Substitutions in a minibinder against Saccharopolyspora enoyl-(acyl carrier protein) reductase

The target is enoyl-(acyl carrier protein) reductase from Saccharopolyspora.

Target sequence: MNLTSVLTACSAARDRLAATGGSVVTVSSMFAFTGSADRPAYSASKGGVSQLTRSLAAEYAPLGVRVNCVAPGFVVTPLARGVLDDPVASAAVLERIPMGRLGEPDEVASVIEFLCSPAARYVTGAVVPVDGGYLAA

Starting binder: SPSRLHQALDFLVEMAAEFDIDRMVIVVEVIDDDPDEGPTYDIVVRATATVNGEERELLISFILSEGMSDDELEELLAEIRAEFEAEFGN

In silico complex, binder last:
């Protein structure tokens, strides 16, 4: 299923989105700490995610629709916080994160909100890691 | 205090993390902007994940108003959680 399919299914249809300048944010995997440092969802470092985001952004820009991607790193939830008390598991994950901590959901949400806001009105085609430096390491 | 949009997005990220979502697409459109109560959004969410080796997909849409009450927001978020549970719960 692709972005065009999502937009087509929306009651807002392309005409309304074009008139209002709506925005789209794709959130890639690497969401939750599950007790393993090896998250199989694979990092946003793959060029395919960047290429897809840029292609859709270019396609929808004439319609006034912006398309961006947020690539979260390891994010803690209330359900996962108990696993952080395991010093072996948490040390392995934290060693790979330059900022030395997991992210919180609201830290990812803040970036999504910015990308959806008028403050980002000239931002389209971006892939924004929200990962404490994980991909840069 | 955080906007209703922030609160809904925070909750969606919590759902995506809790259910190990592989990809989530969020479409946000401002469909009205009341001078006193603020904007109203039409929000479409498509989430995909692998559950027990099976690929599953949730497609939902909802209206979110900055002027909605805490109780209205709580009810909306509970409905969204139920959708994630139904599709991605083990």
């Amino acid at each position: 299923m692709n972005l065009t399919s999502v937009l087509t299914a929306c009651s807002a249809a392309r005409d309304r989105l074009a008139a209002t300048g709506g925005s789209v944010v794709t959130v890639s995997s690497m969401f939750a700490f599950t007790g393993s440092a090896d998250r199989p969802a694979y990092s946003a470092s793959k060029g395919g995610v960047s290429q897809l985001t840029r292609s859709l952004a270019a396609e929808y820009a004439p319609l006034g629709v912006r398309v961006n991607c947020v690539a979260p790193g390891f994010v803690v939830t209330p359900l996962a916080r108990g696993v952080l008390d395991d010093p072996v598991a948490s040390a392995a994950v934290l060693e790979r994160i330059p900022m030395g901590r997991l992210g919180e959901p609201d830290e990812v949400a803040s970036v999504i909100e910015f990308l959806c806001s008028p403050a980002a009105r000239y931002v389209t085609g971006a892939v924004v890691p929200v990962d404490g430096g994980y991909l840069a390491a | 205090s955080p906007s209703r949009l922030h609160q809904a997005l925070d909750f969606l990220v919590e759902m995506a993390a809790e259910f190990d979502i592989d990809r989530m697409v969020i479409v946000v459109e401002v469909i009205d902007d009341d001078p006193d109560e603020g904007p109203t959004y039409d929000i479409v969410v498509r989430a995909t994940a692998t559950v027990n080796g099976e690929e599953r997909e949730l497609l939902i849409s909802f209206i979110l108003s900055e002027g909605m009450s805490d109780d209205e927001l709580e009810e909306l978020l509970a409905e969204i959680r139920a959708e994630f549970e139904a599709e991605f719960g083990n």

All structures here are computer models, so read every effect on binding as a prediction, not a measurement.

1. The first trial makes p.Ile26Trp in the binder's first strand, where Ile26 pairs its backbone with target Val25 and packs against target Ile112. Predicted binding is far down relative to the starting design, which remains the working design. No reliable pose emerges, possibly because the bulky indole cannot fit between the paired strands and the target helix.

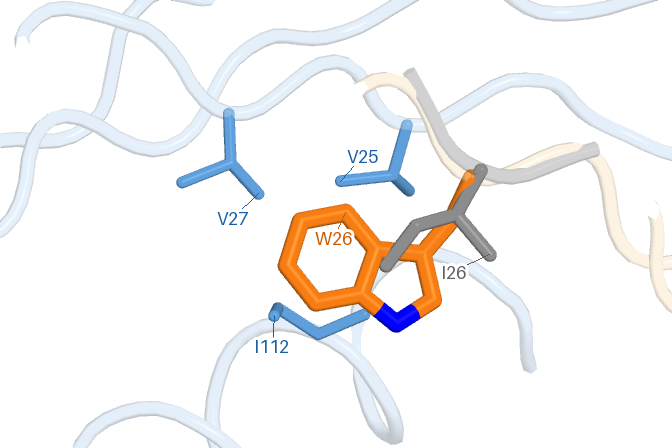
p.Ile26Trp near target Val25, Val27 and Ile112, with the old side chain gray, the new one orange and target residues blue. In every panel, a dashed line is a polar contact in that particular model; the text follows the consensus of the predictions, so the two can differ.

2. Binder Ser3, in the N-terminal loop, hydrogen-bonds to target Glu113. The substitution p.Ser3Gly is expected to weaken binding and is dropped. Glycine makes no lasting contact, and binder Leu5 also loses its packing on Glu113. The serine hydroxyl probably helps secure this end of the helix.

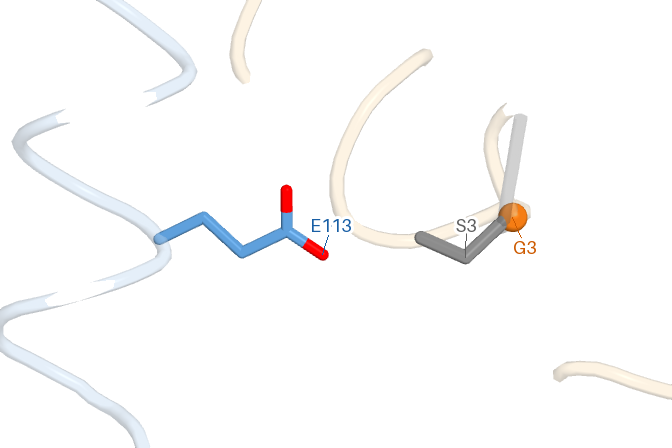
p.Ser3Gly beside target Glu113.

3. Next is p.His6Val in the binder's first helix, where His6 lies against target Asp106, Ala109 and Ser110 and hydrogen-bonds to target Glu113. Predicted binding drops sharply, so histidine stays. The model cannot place the variant with confidence. Valine's side chain offers no hydrogen bond and suits helices poorly, and either could contribute.

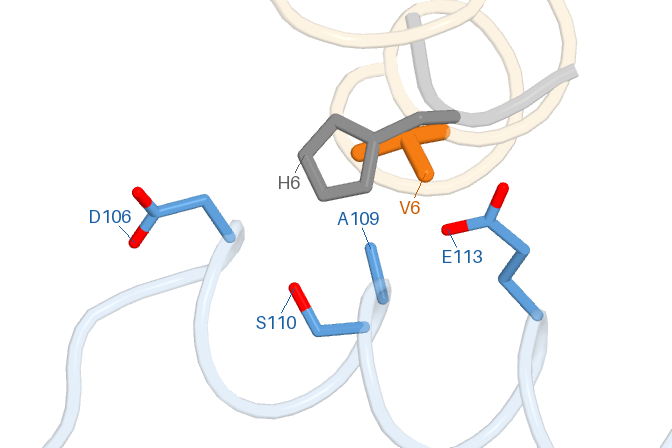
p.His6Val with target Asp106, Ala109, Ser110 and Glu113.

4. Binder Met24, in the first strand, both pairs with and packs against target Val27. My read on p.Met24Tyr is a large predicted loss of affinity, and it is discarded. Tyrosine keeps those contacts, but binder Ile26 comes away from target Ile112. The ring may disturb nearby packing, though the contacts hardly explain so large a loss.

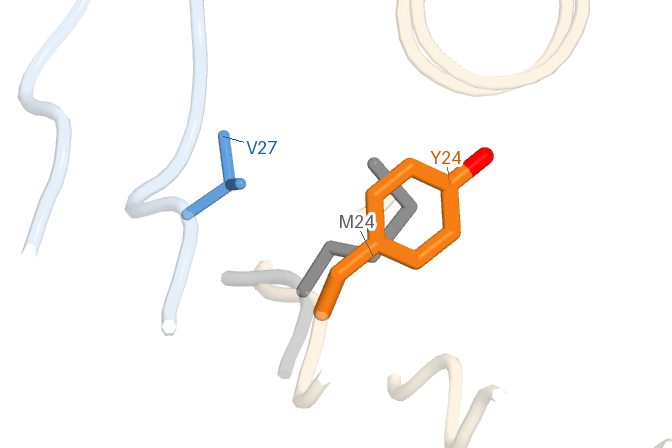
p.Met24Tyr next to target Val27.

5. This trial combines p.Ala17Pro, p.Val25Thr and p.Leu59Tyr. Helical Ala17 grazes target Ala32 and Thr77, strand residue Val25 rests on target Thr26, and Leu59 in the third strand just reaches target Ala9. Modeled binding is far down, with no dependable pose, and none is kept. Proline could disrupt the helix, but the three effects cannot be separated.

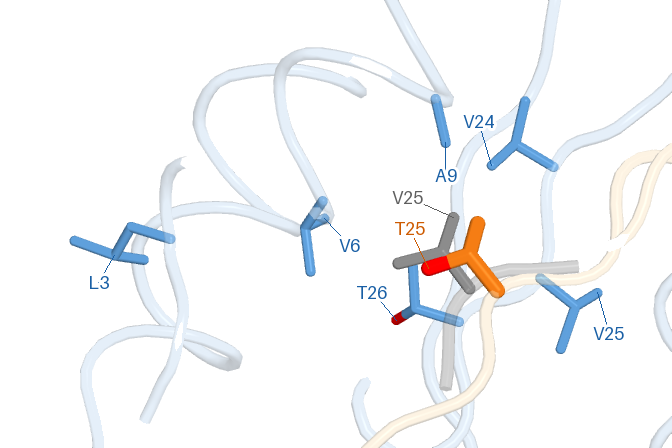
p.Val25Thr among target Leu3, Val6, Ala9, Val24, Val25 and Thr26.

6. In the binder's second strand, Arg46 packs against target Met1 and Val6. The substitution p.Arg46Lys is expected to improve binding and enters the working design. Lysine packs on target Ser5 and hydrogen-bonds to its backbone. Charge is unchanged, so this new fit against the target helix is the likelier cause.

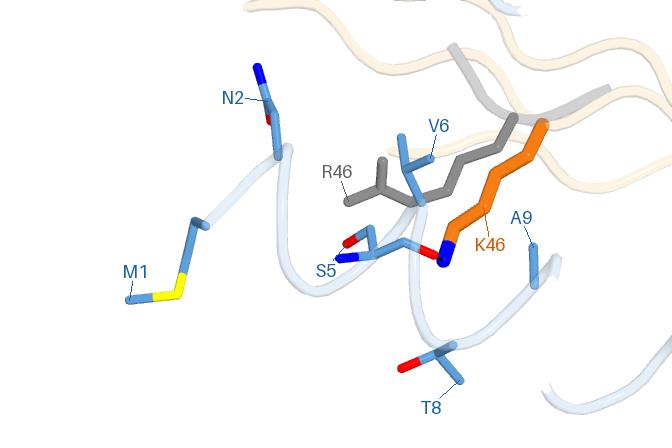
p.Arg46Lys with target Met1, Asn2, Ser5, Val6, Thr8 and Ala9.

7. The substitution p.Glu55Asp shortens a third-strand residue that only brushes target Asn2. Predicted binding stays about level, and the working design is unchanged. Aspartate has no stable partner, while binder Lys46 moves its hydrogen bond from the backbone of target Ser5 to the side chain. The original contact probably contributes little.

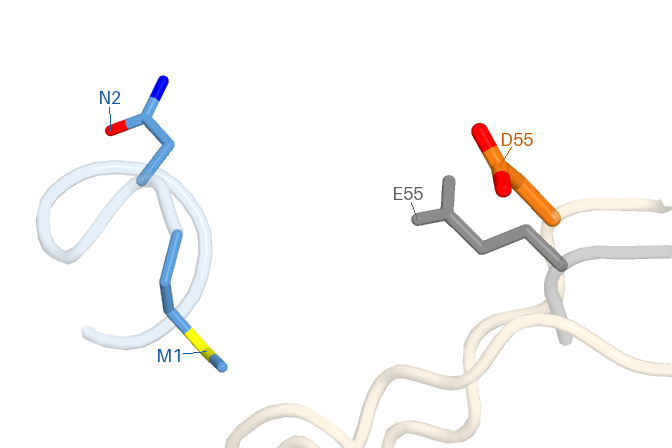
p.Glu55Asp near target Met1 and Asn2.

8. Here p.Asp10Leu, p.Val13Asn and p.Met24Ile come together. In the binder helix, Asp10 hydrogen-bonds to the backbone of target Asp106, and Val13 packs on target Met30, Pro105 and Val108; Met24 pairs with target Val27. The predictions suggest a large loss of affinity, so the set is dropped. The pose shifts: Leu10 packs without the hydrogen bond, Asn13 retains only Pro105, and Ile24 pairs with target Ser29 instead. Polar asparagine may suit that nonpolar patch poorly, but no substitution is isolated.

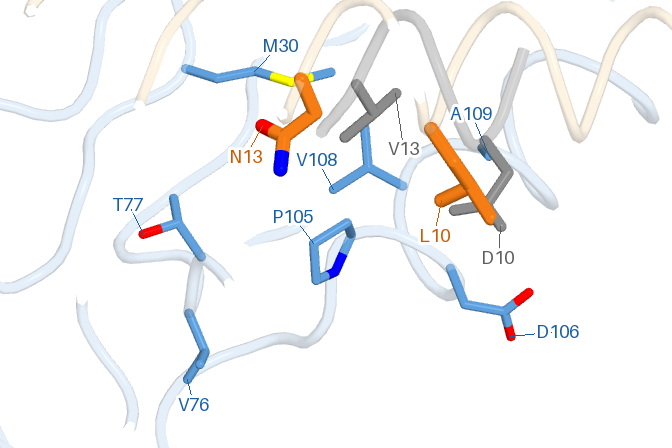
p.Val13Asn and p.Asp10Leu with target Met30, Val76, Thr77, Pro105, Asp106, Val108 and Ala109.

9. With p.His6Asp, the trial returns to the histidine that spans target Asp106, Ala109, Ser110 and Glu113. Computed binding is far down against the working design, which keeps His6. The binder docks differently, with Asp6 against target Leu52. The target's acidic side chains may repel aspartate, and, like valine, it presumably cannot replace histidine's bond to Glu113.

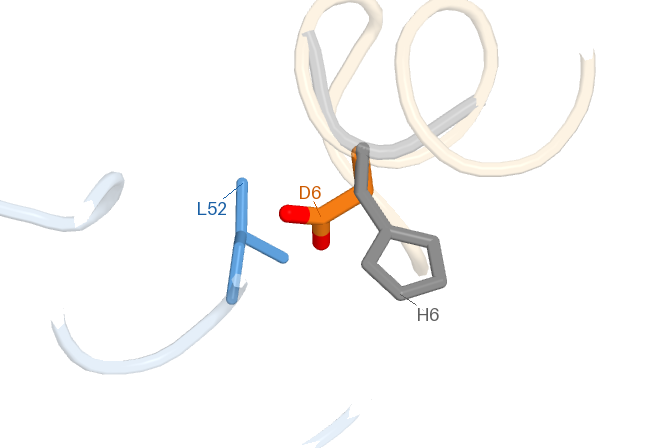
p.His6Asp and target Leu52, with the old binder laid onto the new pose.

10. The next set is p.Leu9Gln, p.Ala17Val and p.Glu57Asp. Helical Leu9 sits against target Ala109, Ile112 and Glu113, Ala17 skims target Met30, Ala32 and Thr77, and third-strand Glu57 hydrogen-bonds to target Ser5. Together they are expected to weaken binding greatly and are discarded. No trustworthy pose forms. Burying glutamine's amide against Ile112 could be costly, although the other substitutions may share responsibility.

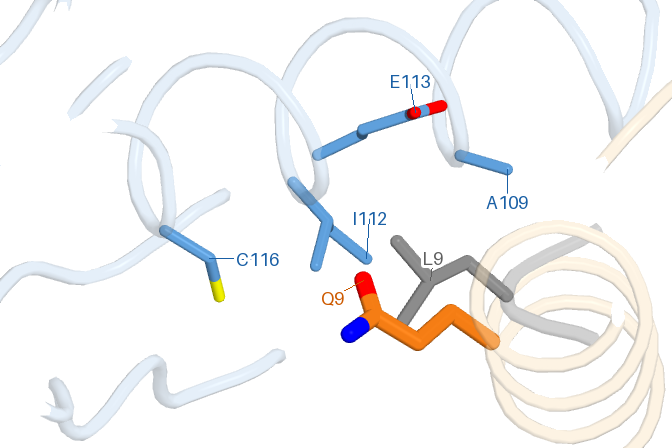
p.Leu9Gln with target Ala109, Ile112, Glu113 and Cys116.

11. Binder Lys46 packs on target Ser5 and bonds to its backbone. Given p.Lys46Gln, predicted binding rises, and glutamine takes over in the working design. It preserves both interactions and adds packing on target Ala9, while binder Arg23 gains contact with target Asn2. Broader contact along this target helix may explain the gain, and positive charge appears unnecessary.

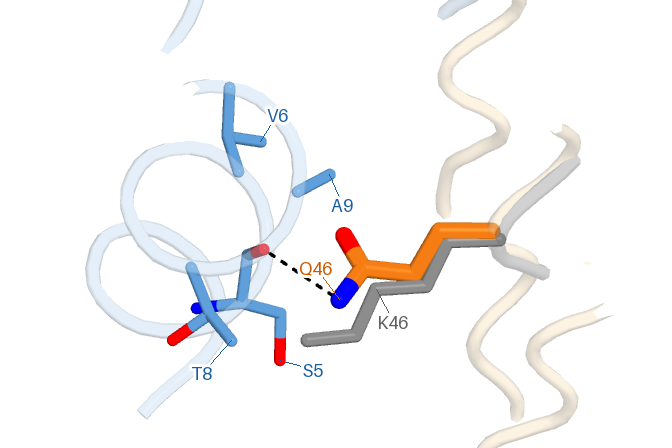
p.Lys46Gln with target Ser5, Val6, Thr8 and Ala9.

12. This trial joins p.Leu5Asn, p.Ala16Gly and p.Ile26Leu. Helical Leu5 rests on target Glu113, Ala16 lightly meets target Met30, and Ile26 contacts target Val25 and Ile112. My read is a large predicted loss of affinity, and none is adopted. Leu26 keeps its contacts, but Asn5 hardly reaches Glu113, and binder Met24 and Val27 lose packing. Glycine may also loosen the helix, so the cause remains unassigned.

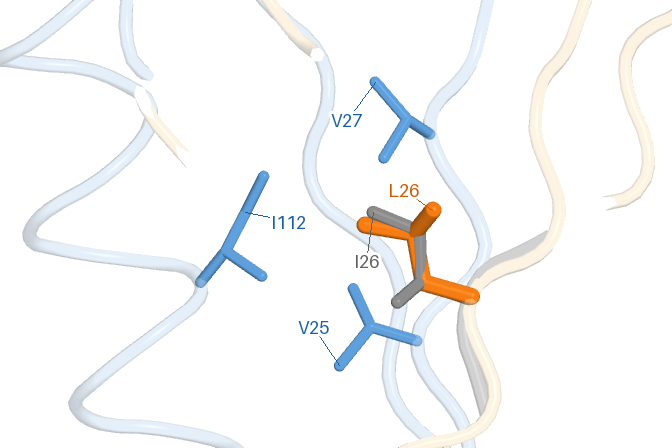
p.Ile26Leu with target Val25, Val27 and Ile112.

13. Now come p.Val13Ala, p.Met24Gln and p.Glu29Asn. Val13 packs on target Met30, Pro105 and Val108, Met24 pairs with target Val27, and first-strand Glu29 forms a salt bridge with target Arg16 and a hydrogen bond with target Thr20. Predicted binding is far down, leaving the working design as it is. In a shifted pose, Ala13 makes only faint contact, Gln24 bonds to target Ser29, and Asn29 packs on target Leu17. Lost helix packing and altered strand pairing may both contribute.

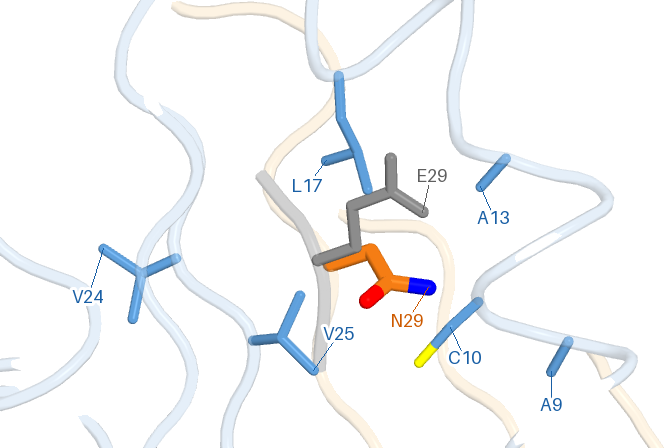
p.Glu29Asn with target Ala9, Cys10, Ala13, Leu17, Val24 and Val25, the old binder laid onto the new pose.

14. This trial makes p.Arg23Pro, p.Glu29Arg and p.Ser69Thr. First-strand Arg23 bonds to the backbone of target Asn2 and packs on target Val6, Glu29 engages target Arg16 and Thr20, and loop residue Ser69 has no regular partner. The combination is expected to improve binding, and all three are carried forward. Pro23 packs on target Asn2 and Ser5, binder Asp22 gains a hydrogen bond to target Ser28, and Thr69 stays clear. Arg29 keeps the Thr20 bond, packs on target Leu17 and bonds to the backbone of Arg16, despite their like charges. The salt bridge thus seems dispensable here, though no single substitution can take the credit.

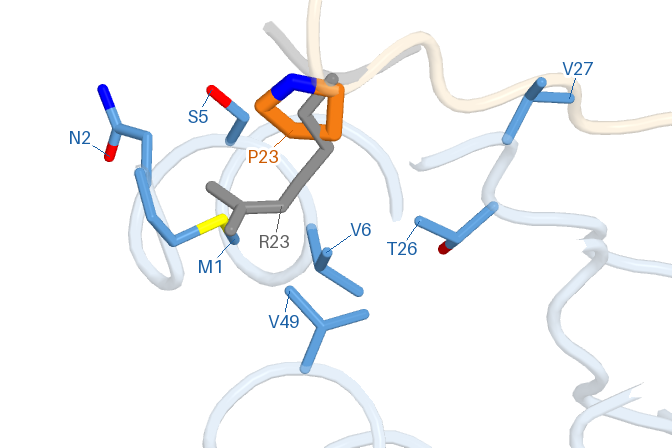
p.Arg23Pro with target Met1, Asn2, Ser5, Val6, Thr26, Val27 and Val49.

15. The substitution p.Leu9Tyr enlarges the helix residue that meets target Ala109, Ile112 and Glu113. Modeled binding drops, so leucine stays. Tyrosine reaches target Pro105 and Val108, but the pose shifts, breaking the hydrogen bonds from binder His6 to Glu113 and from binder Asp10 to target Asp106. The extra packing probably fails to repay that displacement.

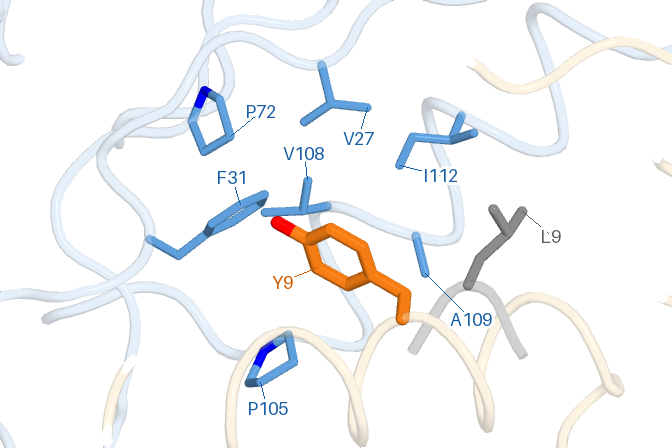
p.Leu9Tyr with target Val27, Phe31, Pro72, Pro105, Val108, Ala109 and Ile112.

16. The substitution p.Gln46Arg restores the starting residue where glutamine now packs on target Ser5, Thr8 and Ala9. The prediction suggests no real difference in affinity, and Gln46 is retained. Arginine now covers the same residues, unlike in the starting design. What matters may be that fit, which apparently depends on the surrounding sequence.

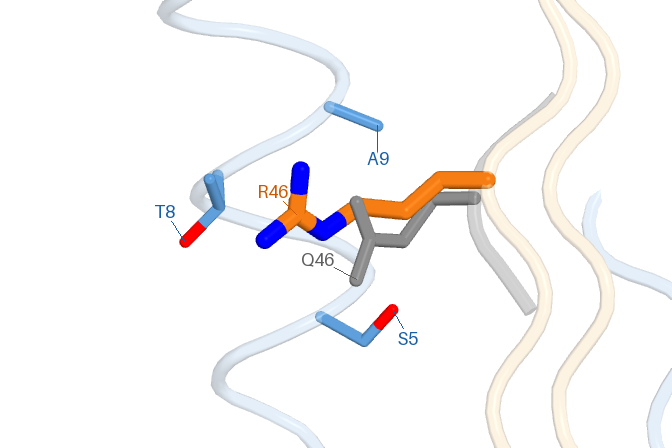
p.Gln46Arg with target Ser5, Thr8 and Ala9.

17. Binder Asp20, in a loop, makes glancing contact with target Thr34 and is replaced by p.Asp20Leu. Predicted binding is essentially flat, so aspartate remains. Leucine and binder Ala17 both pack on target Phe33, but binder Asp22 loses its bond to the backbone of target Ser29. The gains and losses may cancel.

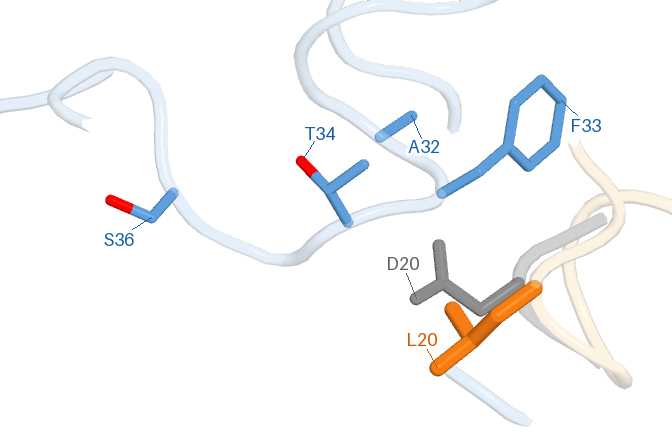
p.Asp20Leu with target Ala32, Phe33, Thr34 and Ser36.

The best design overall comes from trial 14 and carries p.Arg23Pro, p.Glu29Arg, p.Arg46Gln and p.Ser69Thr. It is predicted to bind far better than the starting design, with a confidently modeled interface.

Final binder: SPSRLHQALDFLVEMAAEFDIDPMVIVVRVIDDDPDEGPTYDIVVQATATVNGEERELLISFILSEGMTDDELEELLAEIRAEFEAEFGN

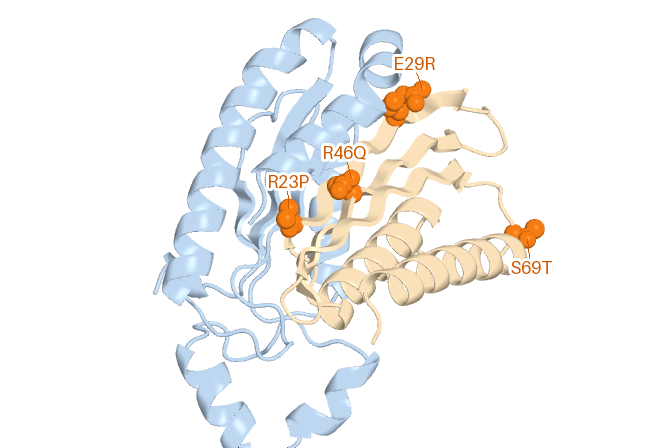
The final complex, with the target pale blue, the binder pale orange and side chains that differ from the start as orange spheres.

For this target, the predictions favor keeping the binder's first helix seated along the target helix from Pro105 to Cys116. Binder Ser3 and His6 supply hydrogen bonds to target Glu113, and Leu9 provides aliphatic packing on target Ala109 and Ile112. Binder Asp10 and nonpolar Val13 also look worth keeping, although they are changed only in combinations.

The models likewise favor backbone pairing of binder Met24, Ile26 and Val28 with target Val27, Val25 and Ser23, with moderately sized nonpolar side chains at those binder positions. Binder position 46 suits a long polar side chain, such as glutamine, lying against target Ser5 and Ala9. Pro23 and Arg29 are supported only as part of a set, while the substitutions at binder positions 20 and 55 matter little.

The predictions argue against bulky aromatics at binder positions 9, 24 and 26, glycine at 3, and valine or aspartate at 6. They also discourage new packing that comes at the cost of the helix's hydrogen bonds to the target.